User: The target is UMP kinase from Campylobacterota, possibly just one domain of it, and the binder is an 88-residue minibinder.

Target sequence: MGSDLIIKATKVDGIYDKDPNKFKDAKKLDTLSYNDALIGDIEVMDDTAISLAKDNKLPIVVCNMFKKGNLLQVIKHQQGVFSMVK

Starting binder: DPLKAFLQPITTKDKDGNPVTFTLKAKGKDGTPVVFTVKVKEPNKEWVATLPNLSGRRIPIEFDKKAGFTPKEIVDAFKQLAKELAAQ

Here is the predicted structure of the unmutated complex.
Amino acid sequence: MGSDLIIKATKVDGIYDKDPNKFKDAKKLDTLSYNDALIGDIEVMDDTAISLAKDNKLPIVVCNMFKKGNLLQVIKHQQGVFSMVK
Amino acid sequence: DPLKAFLQPITTKDKDGNPVTFTLKAKGKDGTPVVFTVKVKEPNKEWVATLPNLSGRRIPIEFDKKAGFTPKEIVDAFKQLAKELAAQ
């Protein structure tokens, strides 16, 4: 019943505390709040889209589109490699 | 109607050479058609797709503009997903 979600497809394994393409020590963040995504320096998506997701209680899942099998695991089982904003 | 996807027309051309709309067809393990619709969101050229979730709802996908996805990469990724859906 509450399995609706929004997916942000990227080329990295989720949301990182800094650009993982530039910094080898970038750390993947498994979960952020909507407010953290809106206020922080981490650009997840447009602030308007984040606010709409928050208002509608839609989790945002950020995941690597290039990782084979990953998107299917996310959409069917909420498994695989991703970060979540909720 | 919640568990089925319908075939959609495919528009593979735009004025700038970017795809406007893709409709990709796959079959699930039970033979049920699964249809993906992929759109370019103007003016920032963000790619947006809709996937069936298995409870009949749609899952919007927005492709990160800064990642530089090409139309071919997006089509190939959805073809791969369709293969995975058919194999489960």

Where is the site?

Model: It spans the target's N-terminal strand, Leu5 to Thr10, nearby loops including Met65 and Phe66, and the helix from Leu71 to His77. Every structure and binding outcome here is computed, not measured. Each round mutates the parent, the best binder so far.

User: The first round changes Ser55 to Lys, Pro60 to Phe and Ala67 to Asp. What happens?

Model: This variant is expected to be a weaker binder. Phe60, in the binder's fifth strand, adds backbone bonding to target Leu5. In the loops, Asp67 trades its hold on target Lys11 for a salt bridge to Lys8, and Lys55 sits beside target Lys76. That repulsion may contribute, though no mutation is isolated.

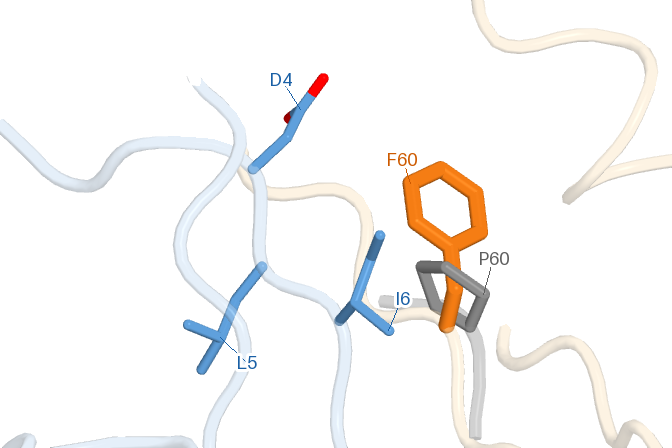
Pro60 to Phe near target Asp4, Leu5 and Ile6, with the old side chain gray, the new one orange and target residues blue. Dashes in these pictures mark polar contacts in a single prediction; some don't hold up in repeat predictions, and the text doesn't count them.

User: What about Phe63 to Tyr, Leu81 to Phe and Glu84 to Leu?

Model: Expect a weaker binder. Tyr63, on the same strand, keeps target Met65 but loses Ala9. In the binder's second helix, Phe81 reaches target Ile75, while Leu84 cannot make the glutamate's hydrogen bond to the backbone of target Gly69. The losses may outweigh the extra packing.

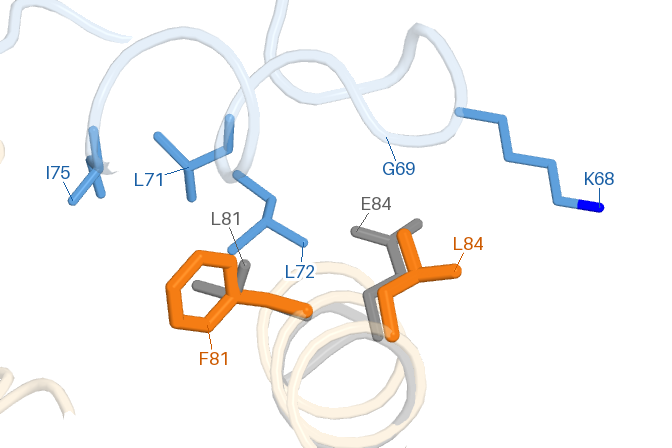
Leu81 to Phe and Glu84 to Leu beside target Gly69, Leu71, Leu72 and Ile75.

User: And Arg57 to Trp, Ala67 to Glu and Gln88 to His?

Model: These are expected to give a weaker binder. Trp57 rests against target Asp4 without the arginine's salt bridge, and His88, at the binder's C-terminus, loses the hydrogen bond to target Lys76. Glu67 keeps its backbone bond to target Lys11, so the lost polar contacts are plausible causes.

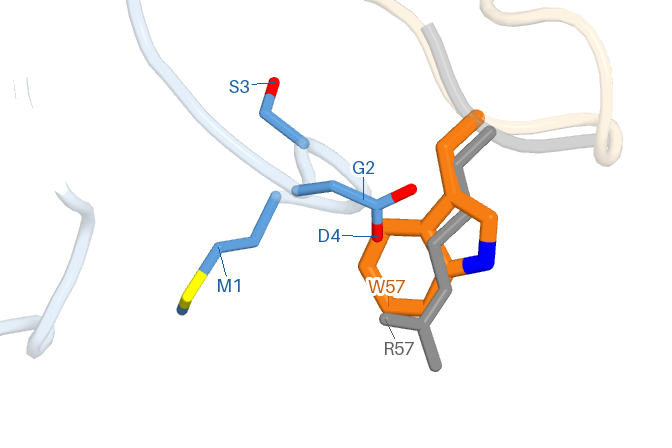
Arg57 to Trp beside target Met1 through Asp4.

User: How do Leu54 to Asp, Phe63 to Ile and Ala77 to Pro fare?

Model: The prediction is a weaker binder, with no reliable placement on the target. In the parent, loop residue Leu54 lies against target Lys76, while Phe63 and Ala77 both meet target Met65. Proline could disrupt the second helix at position 77, but that is an inference.

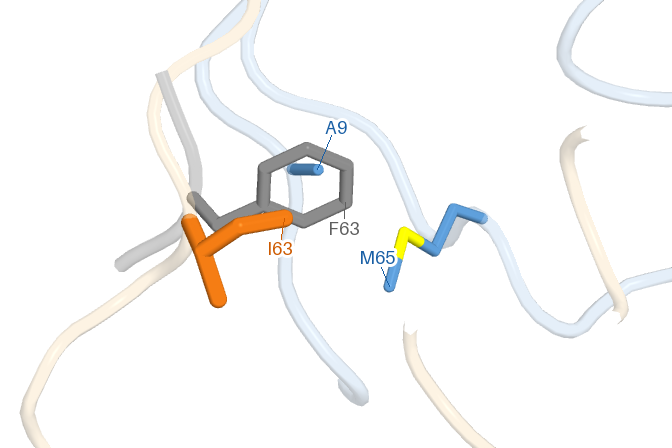
Phe63 to Ile near target Ala9 and Met65.

User: Next come Arg57 to Glu, Phe69 to Asp and Leu81 to Phe.

Model: That design is expected to be a much weaker binder, and its position is uncertain. Glu57 would put a negative charge near target Asp4. Asp69 replaces a loop ring that lies across target Ala9, Thr10, Lys11 and Phe66, and burying a charge there would probably be costly. Phe81's share is unknown.

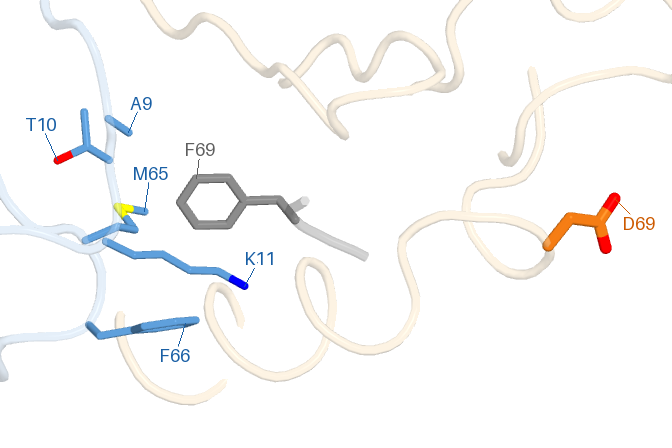
Phe69 to Asp, overlaid on the parent's pose, with target Ala9, Thr10, Lys11, Met65 and Phe66.

User: What do Leu54 to Phe, Phe69 to Tyr and Glu84 to Phe do?

Model: A weaker binder is expected. Phe54 adds contact with target Ile75, and Tyr69 keeps the ring's contacts while hydrogen bonding to the backbone of target Thr10. However, Phe84 gives up the bond to target Gly69 and leans on target Leu72, which binder Leu81 and Leu85 no longer touch. The bulky ring may displace that helix.

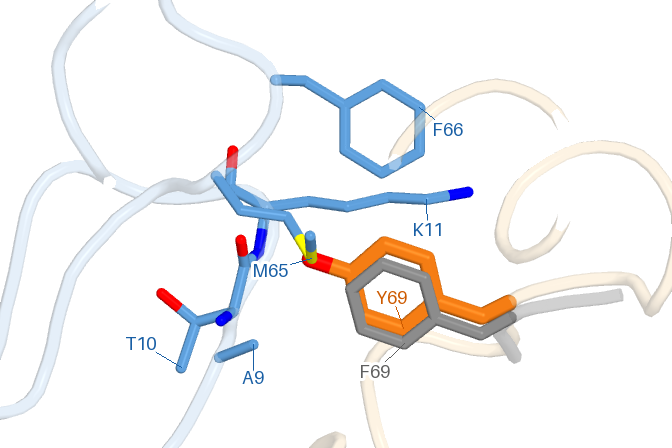
Phe69 to Tyr among target Ala9, Thr10, Lys11, Met65 and Phe66.

User: What about Thr21 to Ala, Gly28 to Ala and Ser55 to Asp?

Model: This one is expected to be a stronger binder, and it becomes the parent. None of these positions holds a consistent target contact before or after, so contacts do not explain the gain. The alanines in the second strand might affect the fold, and Asp55 might suit the positive charge of target Lys76.

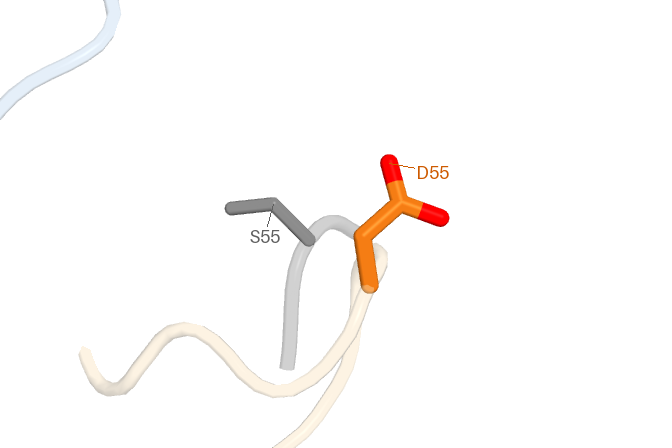
Ser55 to Asp, with the old binder overlaid on the new pose and no target residue close enough to draw.

User: And Thr11 to Val, Thr37 to Asn and Asn44 to Asp?

Model: Predicted binding is about the same, so the parent stays. Positions 11 and 37, in the first and third strands, remain off the interface. Loop residue Asp44 comes near the like charge of target Asp46, with no evident net cost.

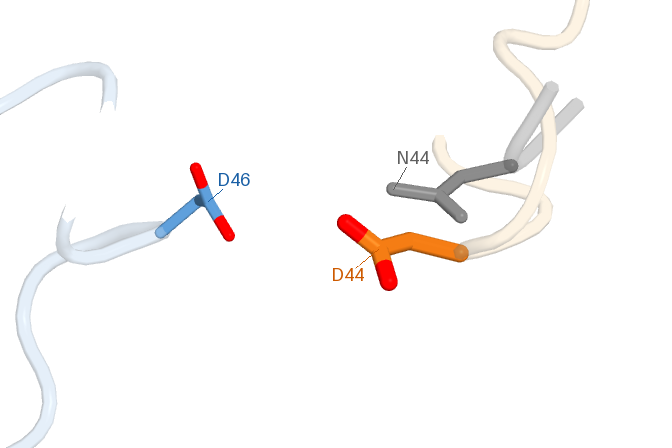
Asn44 to Asp near target Asp46.

User: What does Phe69 to Leu do alone?

Model: It is expected to make a weaker binder. Leucine keeps target Lys11 and Phe66 but loses Ala9, Thr10 and Met65, and binder Ala67 loses its backbone bond to target Lys11. Being hydrophobic seems insufficient here: the broad ring probably covers the patch and steadies the loop.

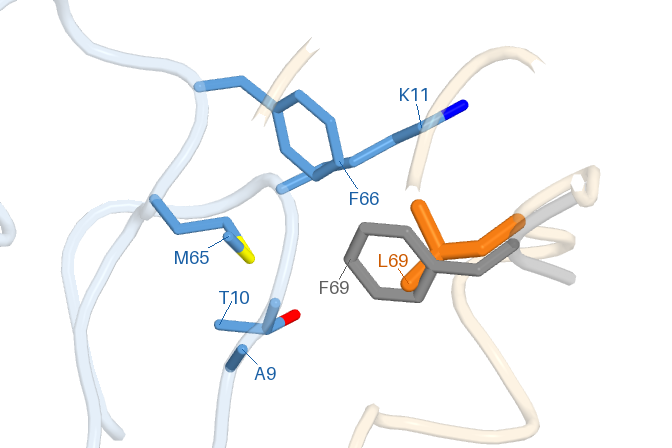
Phe69 to Leu among target Ala9, Thr10, Lys11, Met65 and Phe66.

User: And Leu51 to Ile?

Model: The expected binding is essentially unchanged, and the parent is kept. Leu51, in the fourth strand, rests against target Ile75, which isoleucine only grazes. Binder Glu62 gains contact with target Met45, and binder Leu81 with target Leu71, perhaps compensating.

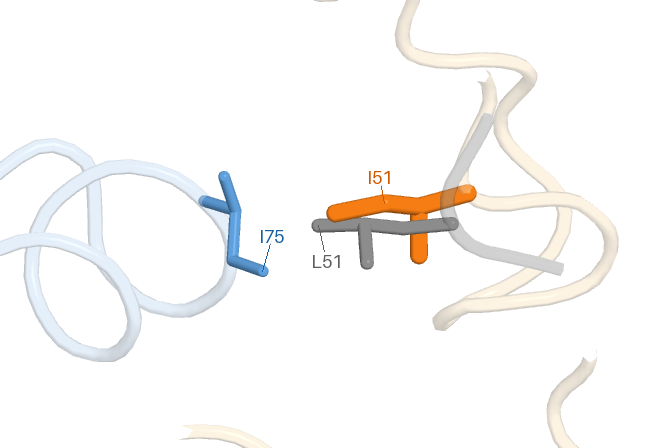
Leu51 to Ile beside target Ile75.

User: How about Glu62 to Leu, Leu81 to Ala and Gln88 to Lys?

Model: Together they are expected to yield a weaker binder. Leu62 preserves the backbone pairing with target Ile7 and Ala9. But Ala81 hardly reaches target Leu72, and Lys88 loses the glutamine's bond to target Lys76, whose charge it shares. The helix probably loses some of its grip.

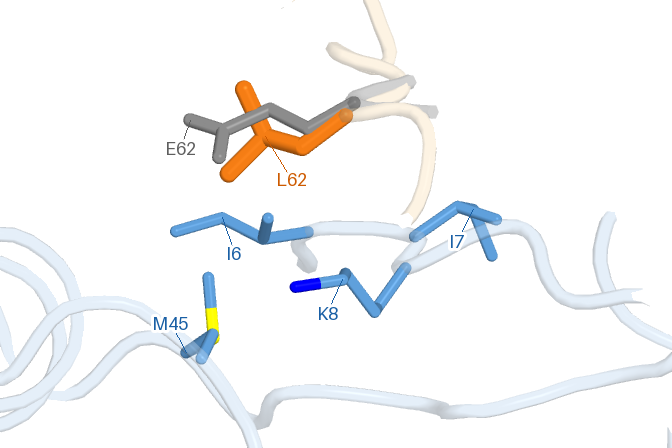
Glu62 to Leu near target Ile6, Ile7, Lys8 and Met45.

User: What follows from Lys66 to Ile, Phe69 to Leu and Gln80 to Tyr?

Model: A much weaker binder is expected, and the complex cannot be modelled with confidence. In the parent, loop residue Lys66 forms a salt bridge with target Glu43, and helix residue Gln80 touches target Lys68. Leu69 alone costs less, suggesting that at least one of the other mutations adds harm.

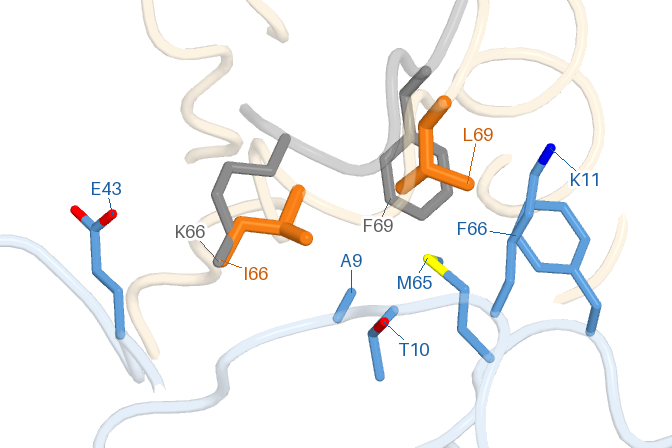
Phe69 to Leu and Lys66 to Ile with target Ala9, Thr10, Lys11, Glu43, Met65 and Phe66.

User: And Pro19 to Val, Glu46 to Gln and Pro60 to Phe?

Model: The result is expected to be a stronger binder and takes over as parent. Positions 19 and 46 lie away from the target. Phe60 touches target Met1 and adds backbone bonding to Leu5, while binder Arg58 pairs with the backbone of target Asp4, although Arg57 loses its salt bridge there.

Unlike proline, phenylalanine has a backbone NH, which may help extend the strand pairing. Phe60 also appears in the first round's predicted weaker binder, so its companions matter and it cannot take sole credit.

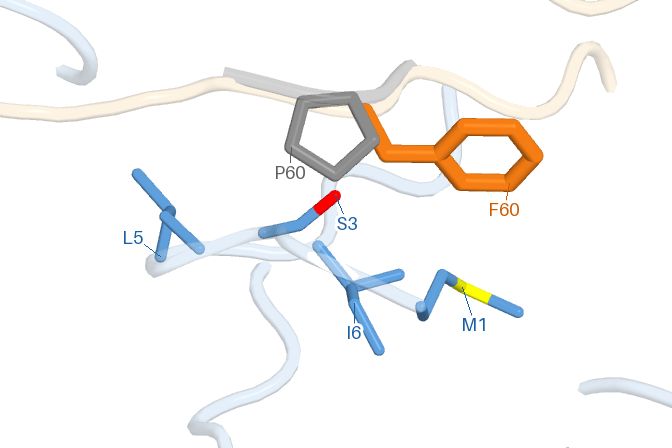
Pro60 to Phe near target Met1, Ser3, Leu5 and Ile6.

User: What about Leu54 to Ser, Phe60 to Val and Ile61 to Ser?

Model: This combination is expected to be a much weaker binder. Ser54 loses target Ile75, and Ser61 scarcely meets target Ile7, so small polar groups probably leave these hydrophobic residues poorly covered. The parent's salt bridge from Asp55 to target Lys76 also disappears. Val60 loses the bonding to target Leu5, so a backbone NH alone does not guarantee it.

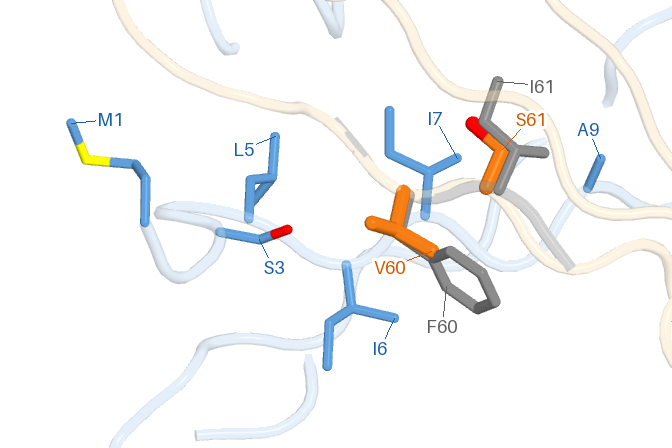
Phe60 to Val and Ile61 to Ser along target Leu5, Ile6, Ile7 and Ala9.

User: What does Leu51 to Ile do in the current parent?

Model: Here it is expected to give a stronger binder, which becomes the parent. Both side chains only brush target Ile75, so the contacts offer no explanation. Isoleucine generally suits strands, but the same mutation is neutral earlier, so any benefit seems to depend on context.

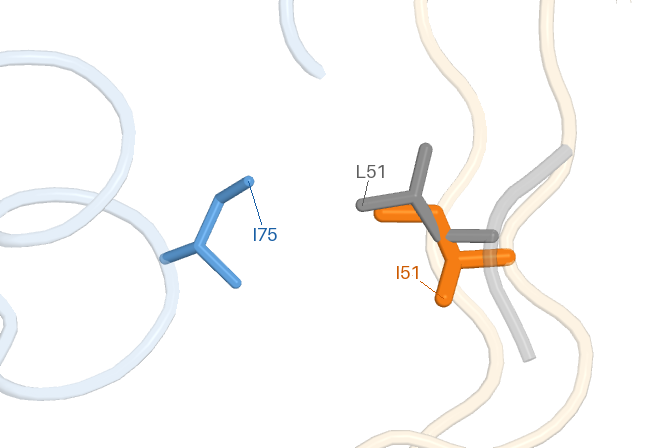
Leu51 to Ile near target Ile75.

User: And Gln8 to Asn, Thr11 to Val and Thr12 to Val?

Model: The variant is expected to bind about as well as the parent, which stays. These positions, in and just before the first strand, remain clear of the target. Binder Gln88 switches its hydrogen bond from target His77 to Lys76.

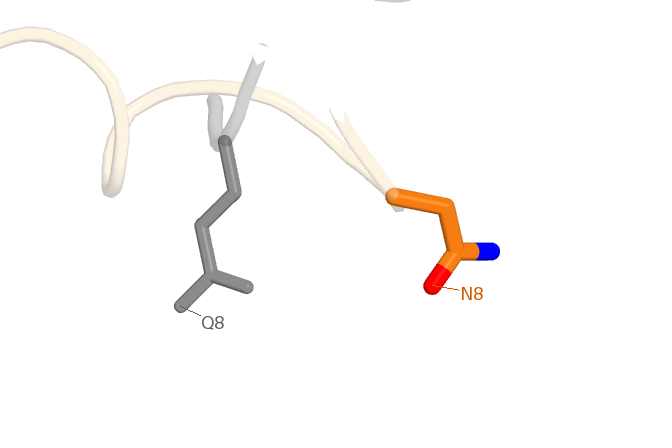
Gln8 to Asn, with the old binder overlaid on the new pose and no target residue near enough to show.

User: How do Leu54 to Gln, Ile59 to Leu and Glu73 to Val turn out?

Model: They are expected to produce a weaker binder. Gln54 loses target Ile75, and Leu59, in the pairing strand, keeps target Leu5 and Ile75 but loses Ile7. In the second helix, Val73 still touches target Phe66 but cannot form the salt bridge to Lys11, which binder Ala67 and Phe69 also release. Any of these losses could contribute.

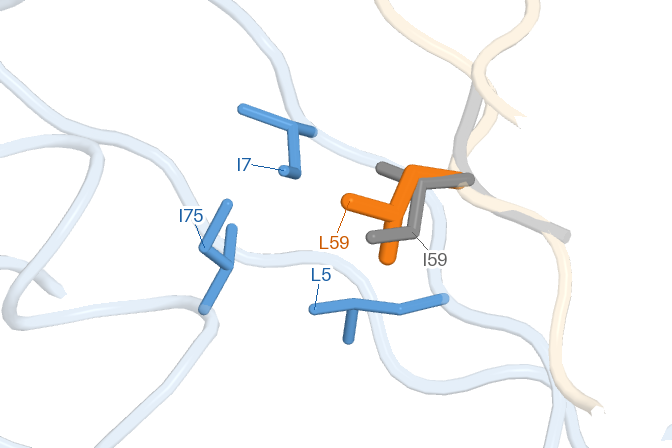
Ile59 to Leu beside target Leu5, Ile7 and Ile75.

User: Which design is best overall?

Model: The parent from round 15, carrying Pro19 to Val, Thr21 to Ala, Gly28 to Ala, Glu46 to Gln, Leu51 to Ile, Ser55 to Asp and Pro60 to Phe. It is expected to be a much stronger binder than the starting design, with a confidently modelled interface.

Final binder: DPLKAFLQPITTKDKDGNVVAFTLKAKAKDGTPVVFTVKVKEPNKQWVATIPNLDGRRIFIEFDKKAGFTPKEIVDAFKQLAKELAAQ

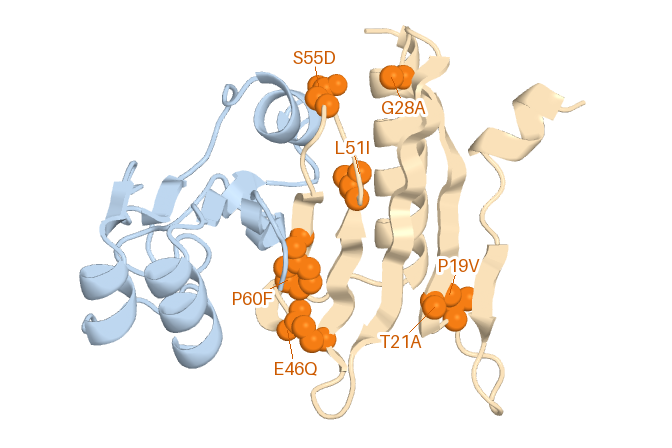
The whole final complex, with the target pale blue, the binder pale orange and side chains that differ from the start as orange spheres.

User: So what does this target want from a binder?

Model: The predictions favor a strand, binder Arg58 to Asp64, paired backbone to backbone with target Asp4 through Ala9. Hydrophobic side chains accompany it: binder Ile59 and Ile61 against target Ile7, Phe63 against target Ala9 and Met65, and Leu54 and Leu81 against target Ile75 and Leu72, respectively. The best design also has phenylalanine in place of proline at binder position 60.

The clearest single preference is for binder Phe69 over leucine, covering target Ala9 to Lys11, Met65 and Phe66. Around the edges, the predictions favor binder Asp55 opposite target Lys76, Glu73 opposite target Lys11, and Glu84 bonding to the backbone of target Gly69.

They argue against small or polar replacements at the hydrophobic positions, lysines facing target Lys76, and hydrophobic replacements for binder Glu73 or Glu84. Those cautions are less certain, since they come from mutations made in groups.